# Designing an antibody Fv against RelE

The target is the bacterial mRNA interferase RelE: MHGLAFLPEALAEWNALDKGVRSQFRKALEKRLKSPVVESARLRGDLRECFKIKLQSSGHRLVYTIENDQLVVIVVAIGKRDNLAVYKASTKRLS

The starting Fv, numbered sequentially along its heavy (H:) and light (L:) chains: VH: QVQLVQSGAEVKKPGASVKVSCKAFGYTFTDYGMHWVRQAPGQGLEWVGWIRPSDGETNYAQKFQGRVTMTRDTSISTAYMELSRLRSDDTAVYYCARSPPLAPLLDIWGQGTMVTVSS VL: DIQMTQSPSSVSASVGDRVTIACRASESVVMLVNWYQQRPGKAPQLLIYAAKFLQSGVPSRFSGSGSGTDFTLTINSLQPEDFATYYCQQDSRPPLTFGGGTKLEIK

Structure prediction before any mutation:
């Protein structure tokens, strides 16, 4: 099982989530940490080293990357699917 | 506004049990992990274990396995740690501390509960 | 278990000094080290997480660095409120383990 860390901006976003959304992401992260490389969830372009978790009911997305030694998942950004904001934030935080 | 408030100091005899409570304020109790850490007088910090409040899953440090029980009551946002068969070297301040799920950085700590074990 | 070795165990310093505290893990924890400050008679407080990120409200004179097994906490321009005991802690895997502490005293 992999370790988990948050970028500071992502930790703030996590703490600000509504209870239902946070609970859904917690469960999804618990599952994803067992095998975090999921090719169908891989992002494209500048974010090709990143993956997403999406919550279909609320439209929220969580973007993460995996640290080089494959032992730590780093949450990069959390937000709604609106206007590609979460992906733009992810690019900015990783540059 | 986010805080953890623990029950008051306890004095116990060897062989007894103690149950310390930790009430959470200002956040959704079931979305975060709860840890217990102790500190003997003049000593460093020692992790006792952890409980996931959403489902009650626990993980205890091996030295406490069989003597510690961690529980919670989600209706009052309160975690509990019970330590049995007390001995004098269990004398310590016991802290509860919150973590984000799956990332056990301890970002909010209770004030501590002194447990003294003496004959 | 992952052992965390902290050095020095104590250091005397003056207001305005720079102090560096070292922490070494017995095996790689990648970046999963947290730092805590404990003032006498108080609960610990989180300063730094994931080796280098400052917790909200922590002054910028605190900084952290390191990866793998070797980590440092640096306090630039010590203030009177910084005289406390500092602990590192790994959160890579259970059991969570702390360094033995570094007591920072007024010279």
């Amino acid at each position: 099982m992999h370790g988990l860390a948050f970028l500071p901006e992502a930790l703030a976003e996590w703490n600000a989530l509504d209870k239902g959304v946070r609970s859904q992401f917690r469960k999804a992260l618990e599952k994803r940490l067992k095998s975090p490389v999921v090719e169908s969830a891989r992002l494209r372009g500048d974010l090709r080293e990143c993956f997403k978790i999406k919550l279909q009911s609320s439209g929220h997305r969580l973007v993460y990357t995996i640290e080089n030694d494959q032992l730590v998942v780093i949450v990069v950004a959390i937000g709604k699917r609106d206007n590609l904001a979460v992906y733009k934030a992810s690019t900015k935080r990783l540059s | 506004q986010v805080q953890l408030v623990q029950s008051g100091a306890e004095v116990k005899k060897p062989g007894a049990s103690v149950k310390v409570s930790c009430k959470a304020f200002g956040y959704t109790f079931t979305d975060y992990g709860m840890h217990w850490v102790r500190q003997a007088p003049g000593q460093g910090l020692e992790w006792v274990g952890w409980i996931r409040p959403s489902d009650g899953e626990t993980n205890y440090a091996q030295k406490f396995q069989g003597r510690v029980t961690m529980t919670r009551d989600t209706s009052i946002s309160t975690a509990y740690m019970e330590l049995s068969r007390l001995r004098s070297d269990d004398t310590a301040v016991y802290y509860c501390a919150r973590s984000p799920p799956l990332a056990p950085l301890l970002d909010i700590w209770g004030q501590g509960t002194m447990v003294t074990v003496s004959s | 278990d992952i052992q965390m070795t902290q050095s020095p165990s104590s250091v005397s310093a003056s207001v305005g000094d720079r102090v560096t505290i070292a922490c070494r893990a017995s095996e790689s924890v990648v970046m999963l080290v947290n730092w805590y400050q404990q003032r006498p008679g108080k609960a610990p407080q989180l300063l730094i997480y994931a080796a280098k990120f400052l917790q909200s409200g922590v002054p910028s004179r605190f900084s952290g660095s390191g990866s793998g097994t070797d980590f440092t906490l640096t306090i630039n321009s010590l203030q009177p409120e910084d005289f406390a005991t500092y602990y590192c802690q790994q959160d890579s895997r259970p059991p969570l383990t702390f360094g033995g502490g570094t007591k920072l005293e007024i010279k």

Every structure and binding effect described here is a computational prediction, not a measurement.

1. How does H:Arg52Lys/L:Leu32Gln change binding? H:Arg52 forms a salt bridge with RelE's Glu30 but sits near its like-charged Arg26, while L:Leu32 rests against RelE's Val72. Predicted binding erodes sharply, and no reliable complex emerges. One plausible cause is that polar glutamine makes a poor partner for a hydrophobic valine.

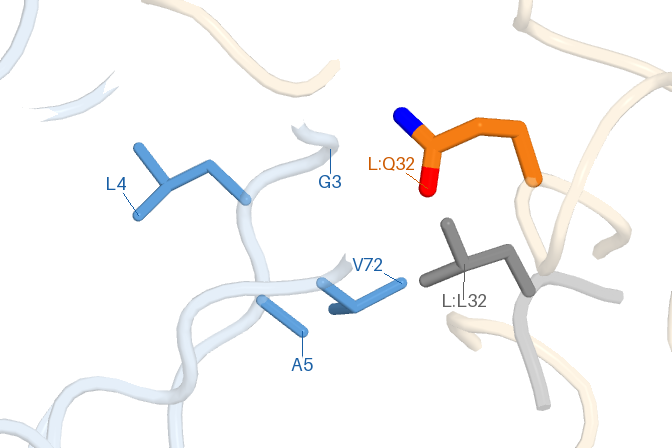
L:Leu32Gln beside RelE's Gly3, Leu4, Ala5 and Val72, with the old side chain gray, the new one orange and target residues blue. In every panel, a dashed line is a polar contact in that particular model; the text counts only contacts that most of the models share.

2. Would binding suffer with H:Arg52Lys/H:Leu102Ser/H:Ala103Glu? Besides the arginine, this replaces H:Leu102, nestled among RelE's Leu4, Leu29, Glu30 and Leu33, and H:Ala103, which meets RelE's Leu4 and Phe6. Yes, predicted binding suffers badly, leaving no trustworthy arrangement. Serine and glutamate probably suit this largely oily patch poorly.

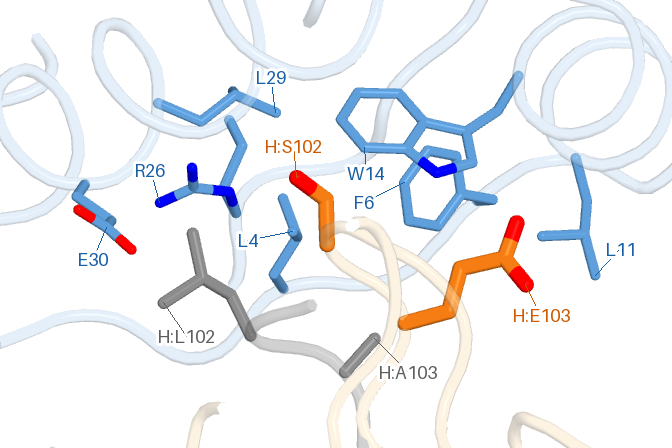
H:Leu102Ser/H:Ala103Glu laid onto the incumbent's pose, near RelE's Leu4, Phe6, Leu29 and Glu30.

3. After H:Pro100Ser/L:Leu32Trp, does the Fv bind more or less avidly? The proline touches RelE's Leu11, and the leucine its Val72. Far less avidly, the prediction says, with no dependable placement. Serine may sacrifice hydrophobic contact, or tryptophan may be too large for its site.

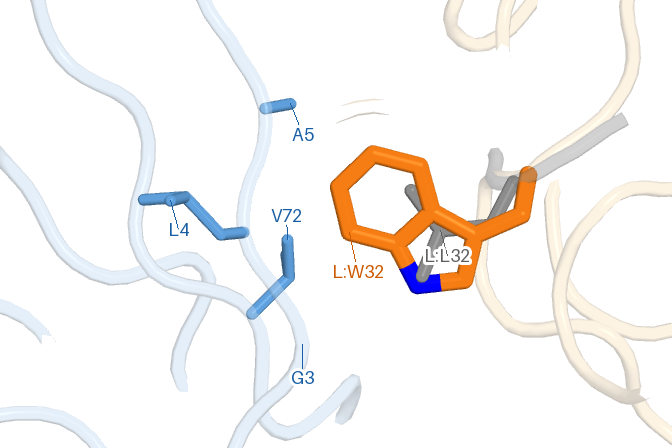
L:Leu32Trp beside RelE's Gly3, Leu4, Ala5 and Val72.

4. Does H:Asp31Glu/H:Leu102Phe enhance affinity over the incumbent? H:Asp31 makes a salt bridge with RelE's Arg22, and H:Leu102 occupies the target's leucine cluster. No, computed affinity is greatly diminished, and the binding geometry is uncertain. Glutamate keeps the charge, so suspicion falls more on the bulky, rigid phenylalanine.

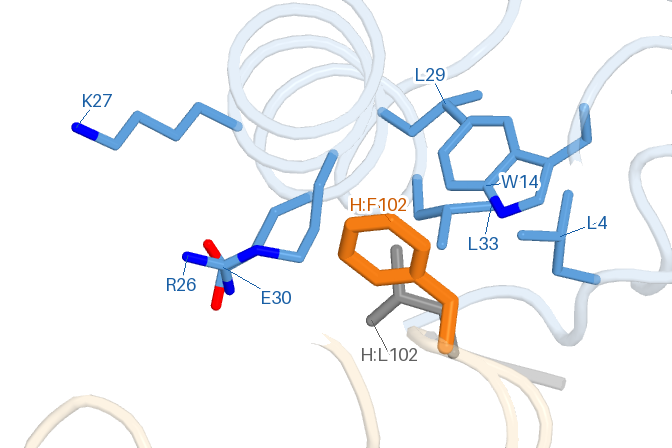
H:Leu102Phe among RelE's Leu4, Trp14, Leu29, Glu30 and Leu33.

5. True or false: would H:Pro100Val/L:Ala50Val boost affinity? H:Pro100 leans on RelE's Leu11, while L:Ala50 only grazes its Ala5. False; predicted affinity goes down. Both substitutions are hydrophobic, and without a credible structure the contacts cannot explain the loss.

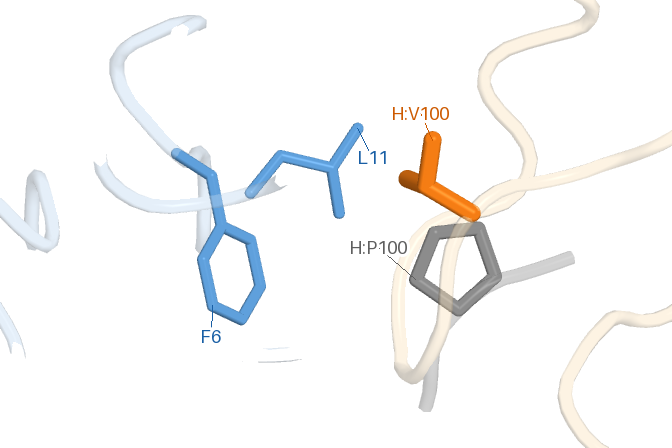
H:Pro100Val next to RelE's Phe6 and Leu11.

6. What does H:Asp31Gln/H:Ser54Glu/H:Leu102Phe do to binding? On RelE, the aspartate pairs with Arg22, the serine brushes Arg26, and the leucine sits in the leucine cluster. Modelled binding falls steeply, and the Fv cannot be placed confidently. Phenylalanine is again a suspect, though removing the aspartate's charge could also hurt.

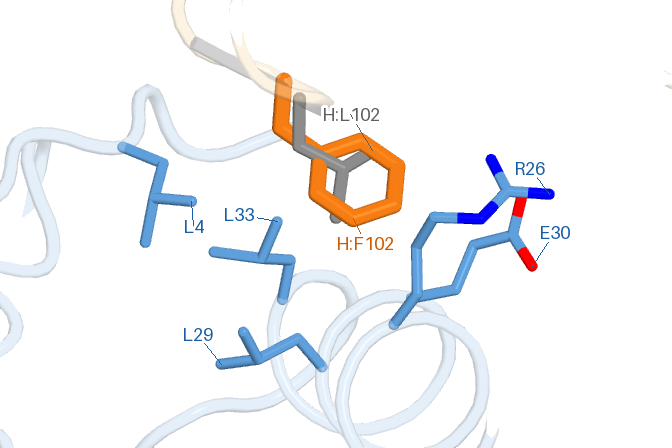
H:Leu102Phe with RelE's Leu4, Arg26, Leu29, Glu30 and Leu33.

7. If H:Pro100Ile/L:Ser92Arg were made, would binding suffer? The proline contacts RelE's Leu11, and the serine has no lasting partner. No, predicted binding improves, and this candidate becomes the incumbent. H:Ile100 reaches both Phe6 and Leu11 of RelE, while L:Arg92 merely skims its N-terminus and Leu71. Elsewhere, H:Asp31 gains contact with RelE's Lys19, and H:Ala103 loses Phe6. Isoleucine's broader hydrophobic reach may help, though neither substitution is tested alone.

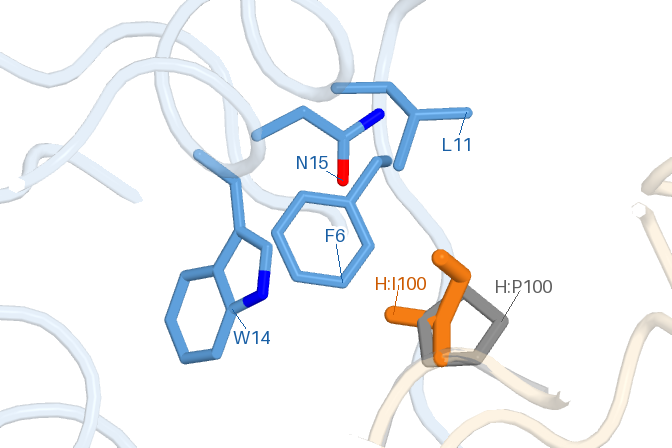
H:Pro100Ile near RelE's Phe6, Leu11, Trp14 and Asn15.

8. Is binding tighter or looser after H:Leu102Ser/H:Ala103Glu/L:Arg92Asn? Both heavy-chain residues touch RelE's Leu4, with H:Leu102 also spanning its Arg26, Leu29, Glu30 and Leu33, whereas L:Arg92 makes only glancing contacts. It is predicted to be much looser, with no convincing complex. The same polar pair appears in candidate 2, strengthening the inference that this patch needs nonpolar partners.

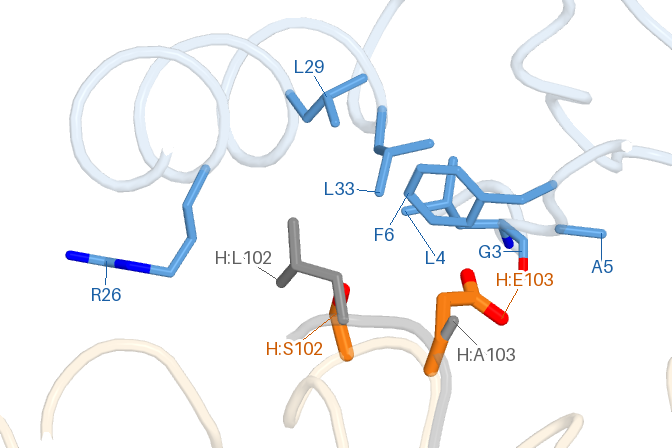
H:Leu102Ser/H:Ala103Glu superimposed on the incumbent's pose, with RelE's Leu4, Phe6, Leu29 and Leu33.

9. Does L:Met31Asn/L:Leu32Asn/L:Pro94Asp show higher affinity than the incumbent? The methionine covers RelE's Ala5, Val72 and Ile74, the leucine shares Val72, and the proline has no consistent contact. No, expected affinity is far lower, and the pose is unreliable. Two asparagines probably cover this hydrophobic surface poorly, since burying their amides is costly without hydrogen bonds.

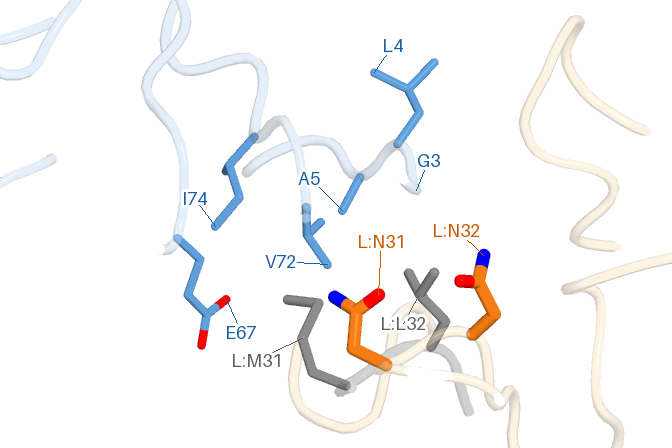
L:Met31Asn/L:Leu32Asn facing RelE's Ala5, Val72 and Ile74.

10. Is it true that H:Arg52Asn/H:Pro101Ser/H:Leu105Gly raises affinity? H:Arg52 lies near RelE's Arg26, H:Pro101 presses against its Trp14 and Arg26, and H:Leu105 makes no persistent contact. False; computed affinity drops. H:Asn52 and H:Ser101 only brush RelE's Arg26 and Glu30, H:Gly105 stays unengaged, and H:Leu102 loses RelE's Leu29. The lost packing may outweigh both the relief from charge repulsion and a new contact between L:Leu32 and RelE's Gly3.

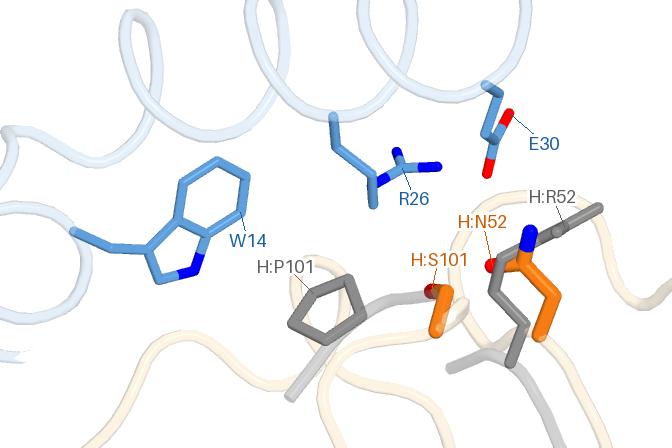
H:Arg52Asn/H:Pro101Ser beside RelE's Trp14, Arg26 and Glu30.

11. How does binding respond to H:Ser54Asp/L:Val30Ser? H:Ser54 scarcely reaches RelE's Arg26, and L:Val30 sits against its Val72. Predicted binding strengthens, giving a new incumbent. H:Asp54 forms a salt bridge with Arg26, while L:Ser30 lies against RelE's Gln70 and hydrogen-bonds to its backbone. L:Ser67 also bonds to Gln70, and H:Ala103 regains RelE's Phe6. Each new polar side chain finds a matching partner, so either or both could account for the gain.

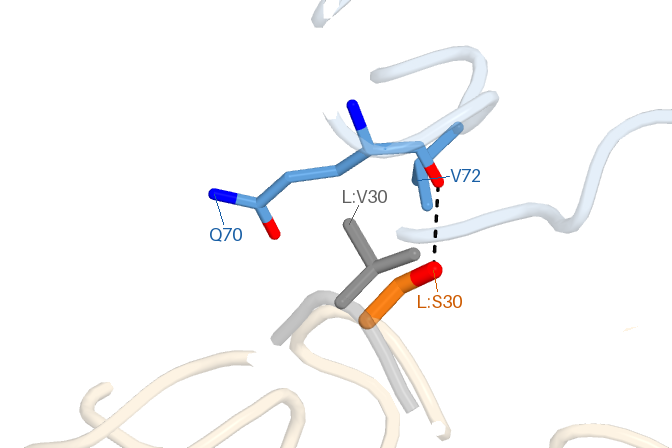
L:Val30Ser next to RelE's Gln70 and Val72.

12. Would H:Ile100Ala/L:Arg93Val harm binding? H:Ile100 now contacts RelE's Phe6, Leu11 and Trp14, while L:Arg93 has no stable hold on the target. Yes, modelled binding suffers severely. Neither replacement keeps a regular contact, and L:Ser67 loses its bond to RelE's Gln70. Alanine is probably too short to reach the hydrophobic surface that isoleucine covers.

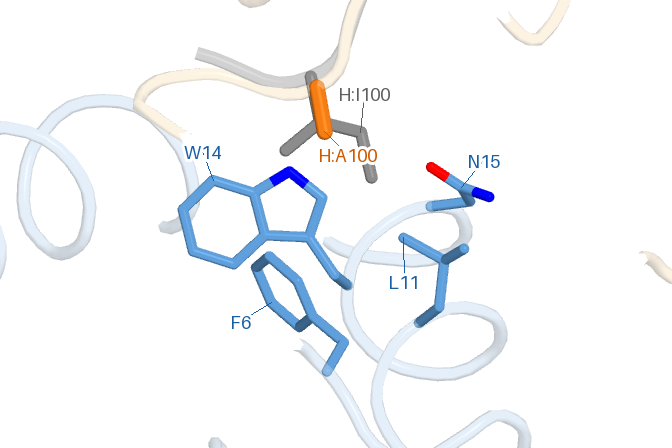
H:Ile100Ala near RelE's Phe6, Leu11, Trp14 and Asn15.

13. With H:Arg52Glu/H:Ile100Pro/L:Ser30Val, does the Fv hold RelE more or less avidly? On the target, the arginine neighbors Arg26, the isoleucine covers Phe6, Leu11 and Trp14, and the serine bonds to Gln70. Less avidly, by prediction. H:Glu52 gains a salt bridge with Arg26, but H:Pro100 keeps only Leu11, and L:Val30 returns to RelE's Val72 as the Gln70 hydrogen bonds disappear. The new charge pair apparently cannot repay those losses.

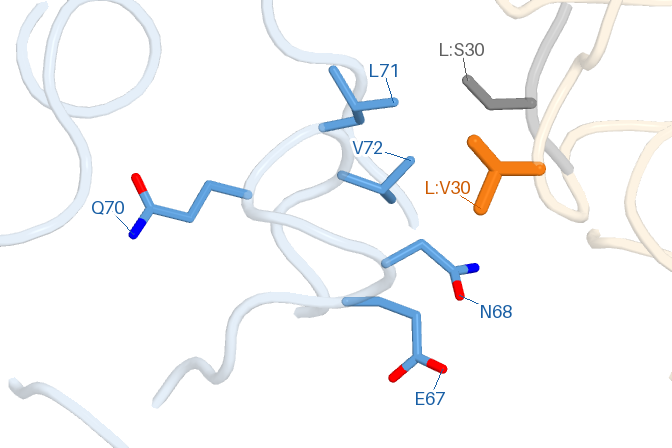
L:Ser30Val beside RelE's Gln70, Leu71 and Val72.

14. Does H:Arg52Lys/H:Pro101Glu/L:Leu32Phe have enhanced affinity over the incumbent? H:Arg52 is close to RelE's Arg26, H:Pro101 touches its Trp14 and Arg26, and L:Leu32 meets its Val72. Yes, predicted affinity is enhanced, and this candidate takes over. H:Lys52 makes no sustained contact, H:Glu101 forms a salt bridge with Arg26, and L:Phe32 spreads across RelE's Gly3, Leu4 and Val72. L:Tyr49 gains a hydrogen bond to the backbone of RelE's Phe6, although some contact with its Gln70 goes. Better charge matching and wider packing may both contribute.

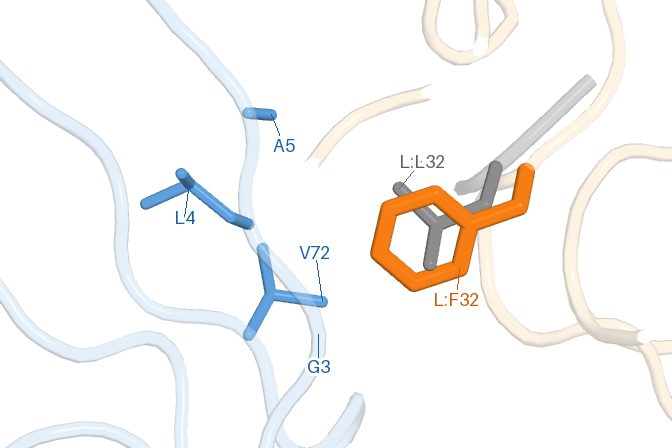
L:Leu32Phe with RelE's Gly3, Leu4, Ala5 and Val72.

15. True or false: does H:Thr28Arg/H:Asp31Met/L:Leu54Phe increase affinity? Both heavy-chain residues touch RelE's Lys19, H:Asp31 also pairs with its Arg22, and L:Leu54 grazes its Pro8. False; computed affinity plunges. H:Arg28 loses contact, L:Phe54 remains marginal, and H:Ile100 slips off RelE's Phe6. H:Met31 still touches Lys19 and Arg22, bonding to the latter through its own backbone, but the salt bridge is gone. Removing an acid and adding a base likely suits this positive patch poorly.

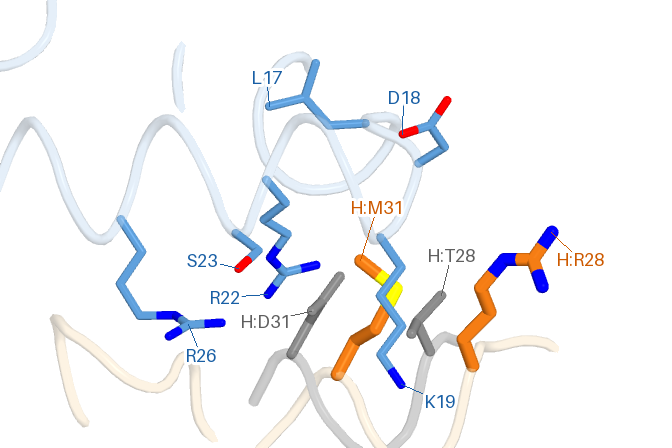
H:Thr28Arg/H:Asp31Met near RelE's Lys19, Arg22 and Arg26.

16. How does H:Ile100Pro/H:Glu101Ser/L:Phe32Leu alter binding? On RelE, the isoleucine meets Phe6 and Leu11, the glutamate pairs with Arg26, and the phenylalanine covers Gly3, Leu4 and Val72. Predicted binding erodes. H:Pro100 retains only Leu11, L:Leu32 only Val72, and H:Ser101 trades the salt bridge for contact with RelE's Trp14. Among other shifts, H:Lys52 pairs with RelE's Glu30, seemingly too little to compensate.

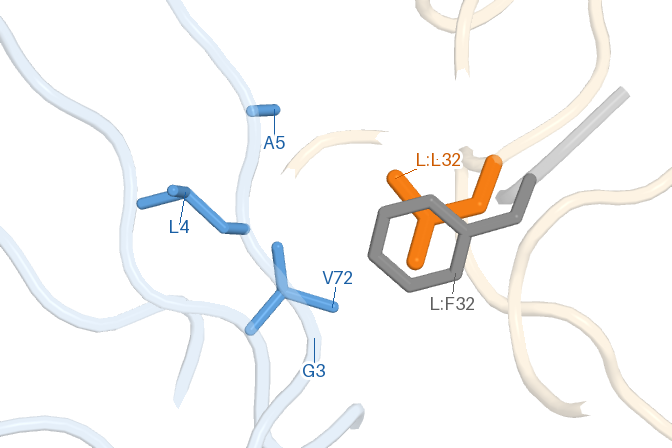
L:Phe32Leu beside RelE's Gly3, Leu4, Ala5 and Val72.

17. After L:Met31Gly/L:Phe32Met, is binding more or less avid? Both outgoing residues rest on RelE's Val72, and the ring also reaches its Gly3 and Leu4. Much less avid, according to the prediction. L:Gly31 just brushes RelE's Gln70, and L:Met32 holds only Val72. Thinner hydrophobic coverage is a likely cause, perhaps compounded by glycine loosening the loop.

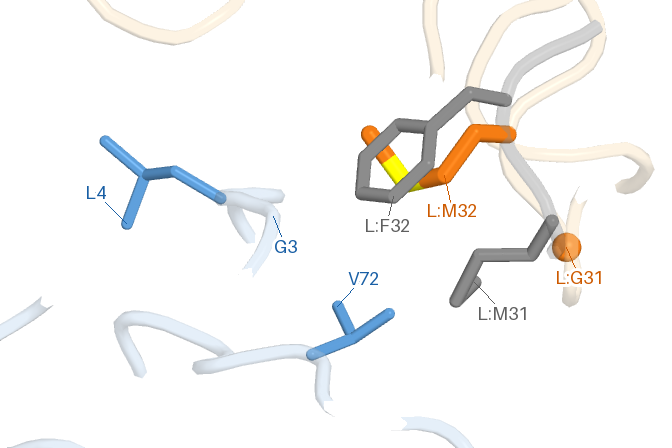
L:Met31Gly/L:Phe32Met facing RelE's Gly3, Leu4 and Val72.

The best design overall is candidate 14: VH: QVQLVQSGAEVKKPGASVKVSCKAFGYTFTDYGMHWVRQAPGQGLEWVGWIKPDDGETNYAQKFQGRVTMTRDTSISTAYMELSRLRSDDTAVYYCARSIELAPLLDIWGQGTMVTVSS VL: DIQMTQSPSSVSASVGDRVTIACRASESVSMFVNWYQQRPGKAPQLLIYAAKFLQSGVPSRFSGSGSGTDFTLTINSLQPEDFATYYCQQDRRPPLTFGGGTKLEIK

It carries H:Arg52Lys/H:Ser54Asp/H:Pro100Ile/H:Pro101Glu and L:Val30Ser/L:Leu32Phe/L:Ser92Arg. Its predicted binding ranks far above that of the starting Fv, with moderate confidence in the modelled interface.

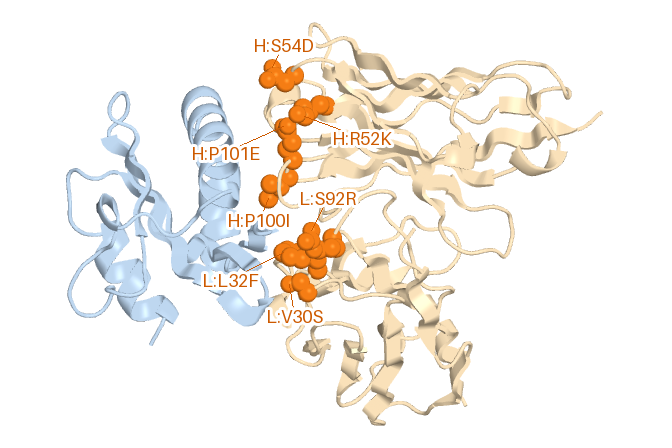
The whole final complex, with RelE pale blue, the Fv pale orange and side chains that differ from the start as orange spheres.

Because every candidate combines substitutions, preferences at single positions are inferences. The predictions favor a hydrophobic center: isoleucine at H:100 against RelE's Phe6 and Leu11, leucine at H:102 against its Leu4 and Leu29, and a small alanine at H:103. On the light chain, they favor methionine at L:31 and phenylalanine at L:32 over RelE's Val72, with the unchanged L:Tyr49 and L:Phe53 extending the interface to its Leu7, Pro8 and Leu11.

Around that center, the predictions favor acidic side chains at H:31 for RelE's Arg22 and at H:54 and H:101 for its Arg26, plus serine at L:30 for the backbone of its Gln70. They disfavor polar replacements in the hydrophobic center, smaller residues at H:100, phenylalanine at H:102, tryptophan at L:32, and a more positive surface facing RelE's Lys19 and Arg22.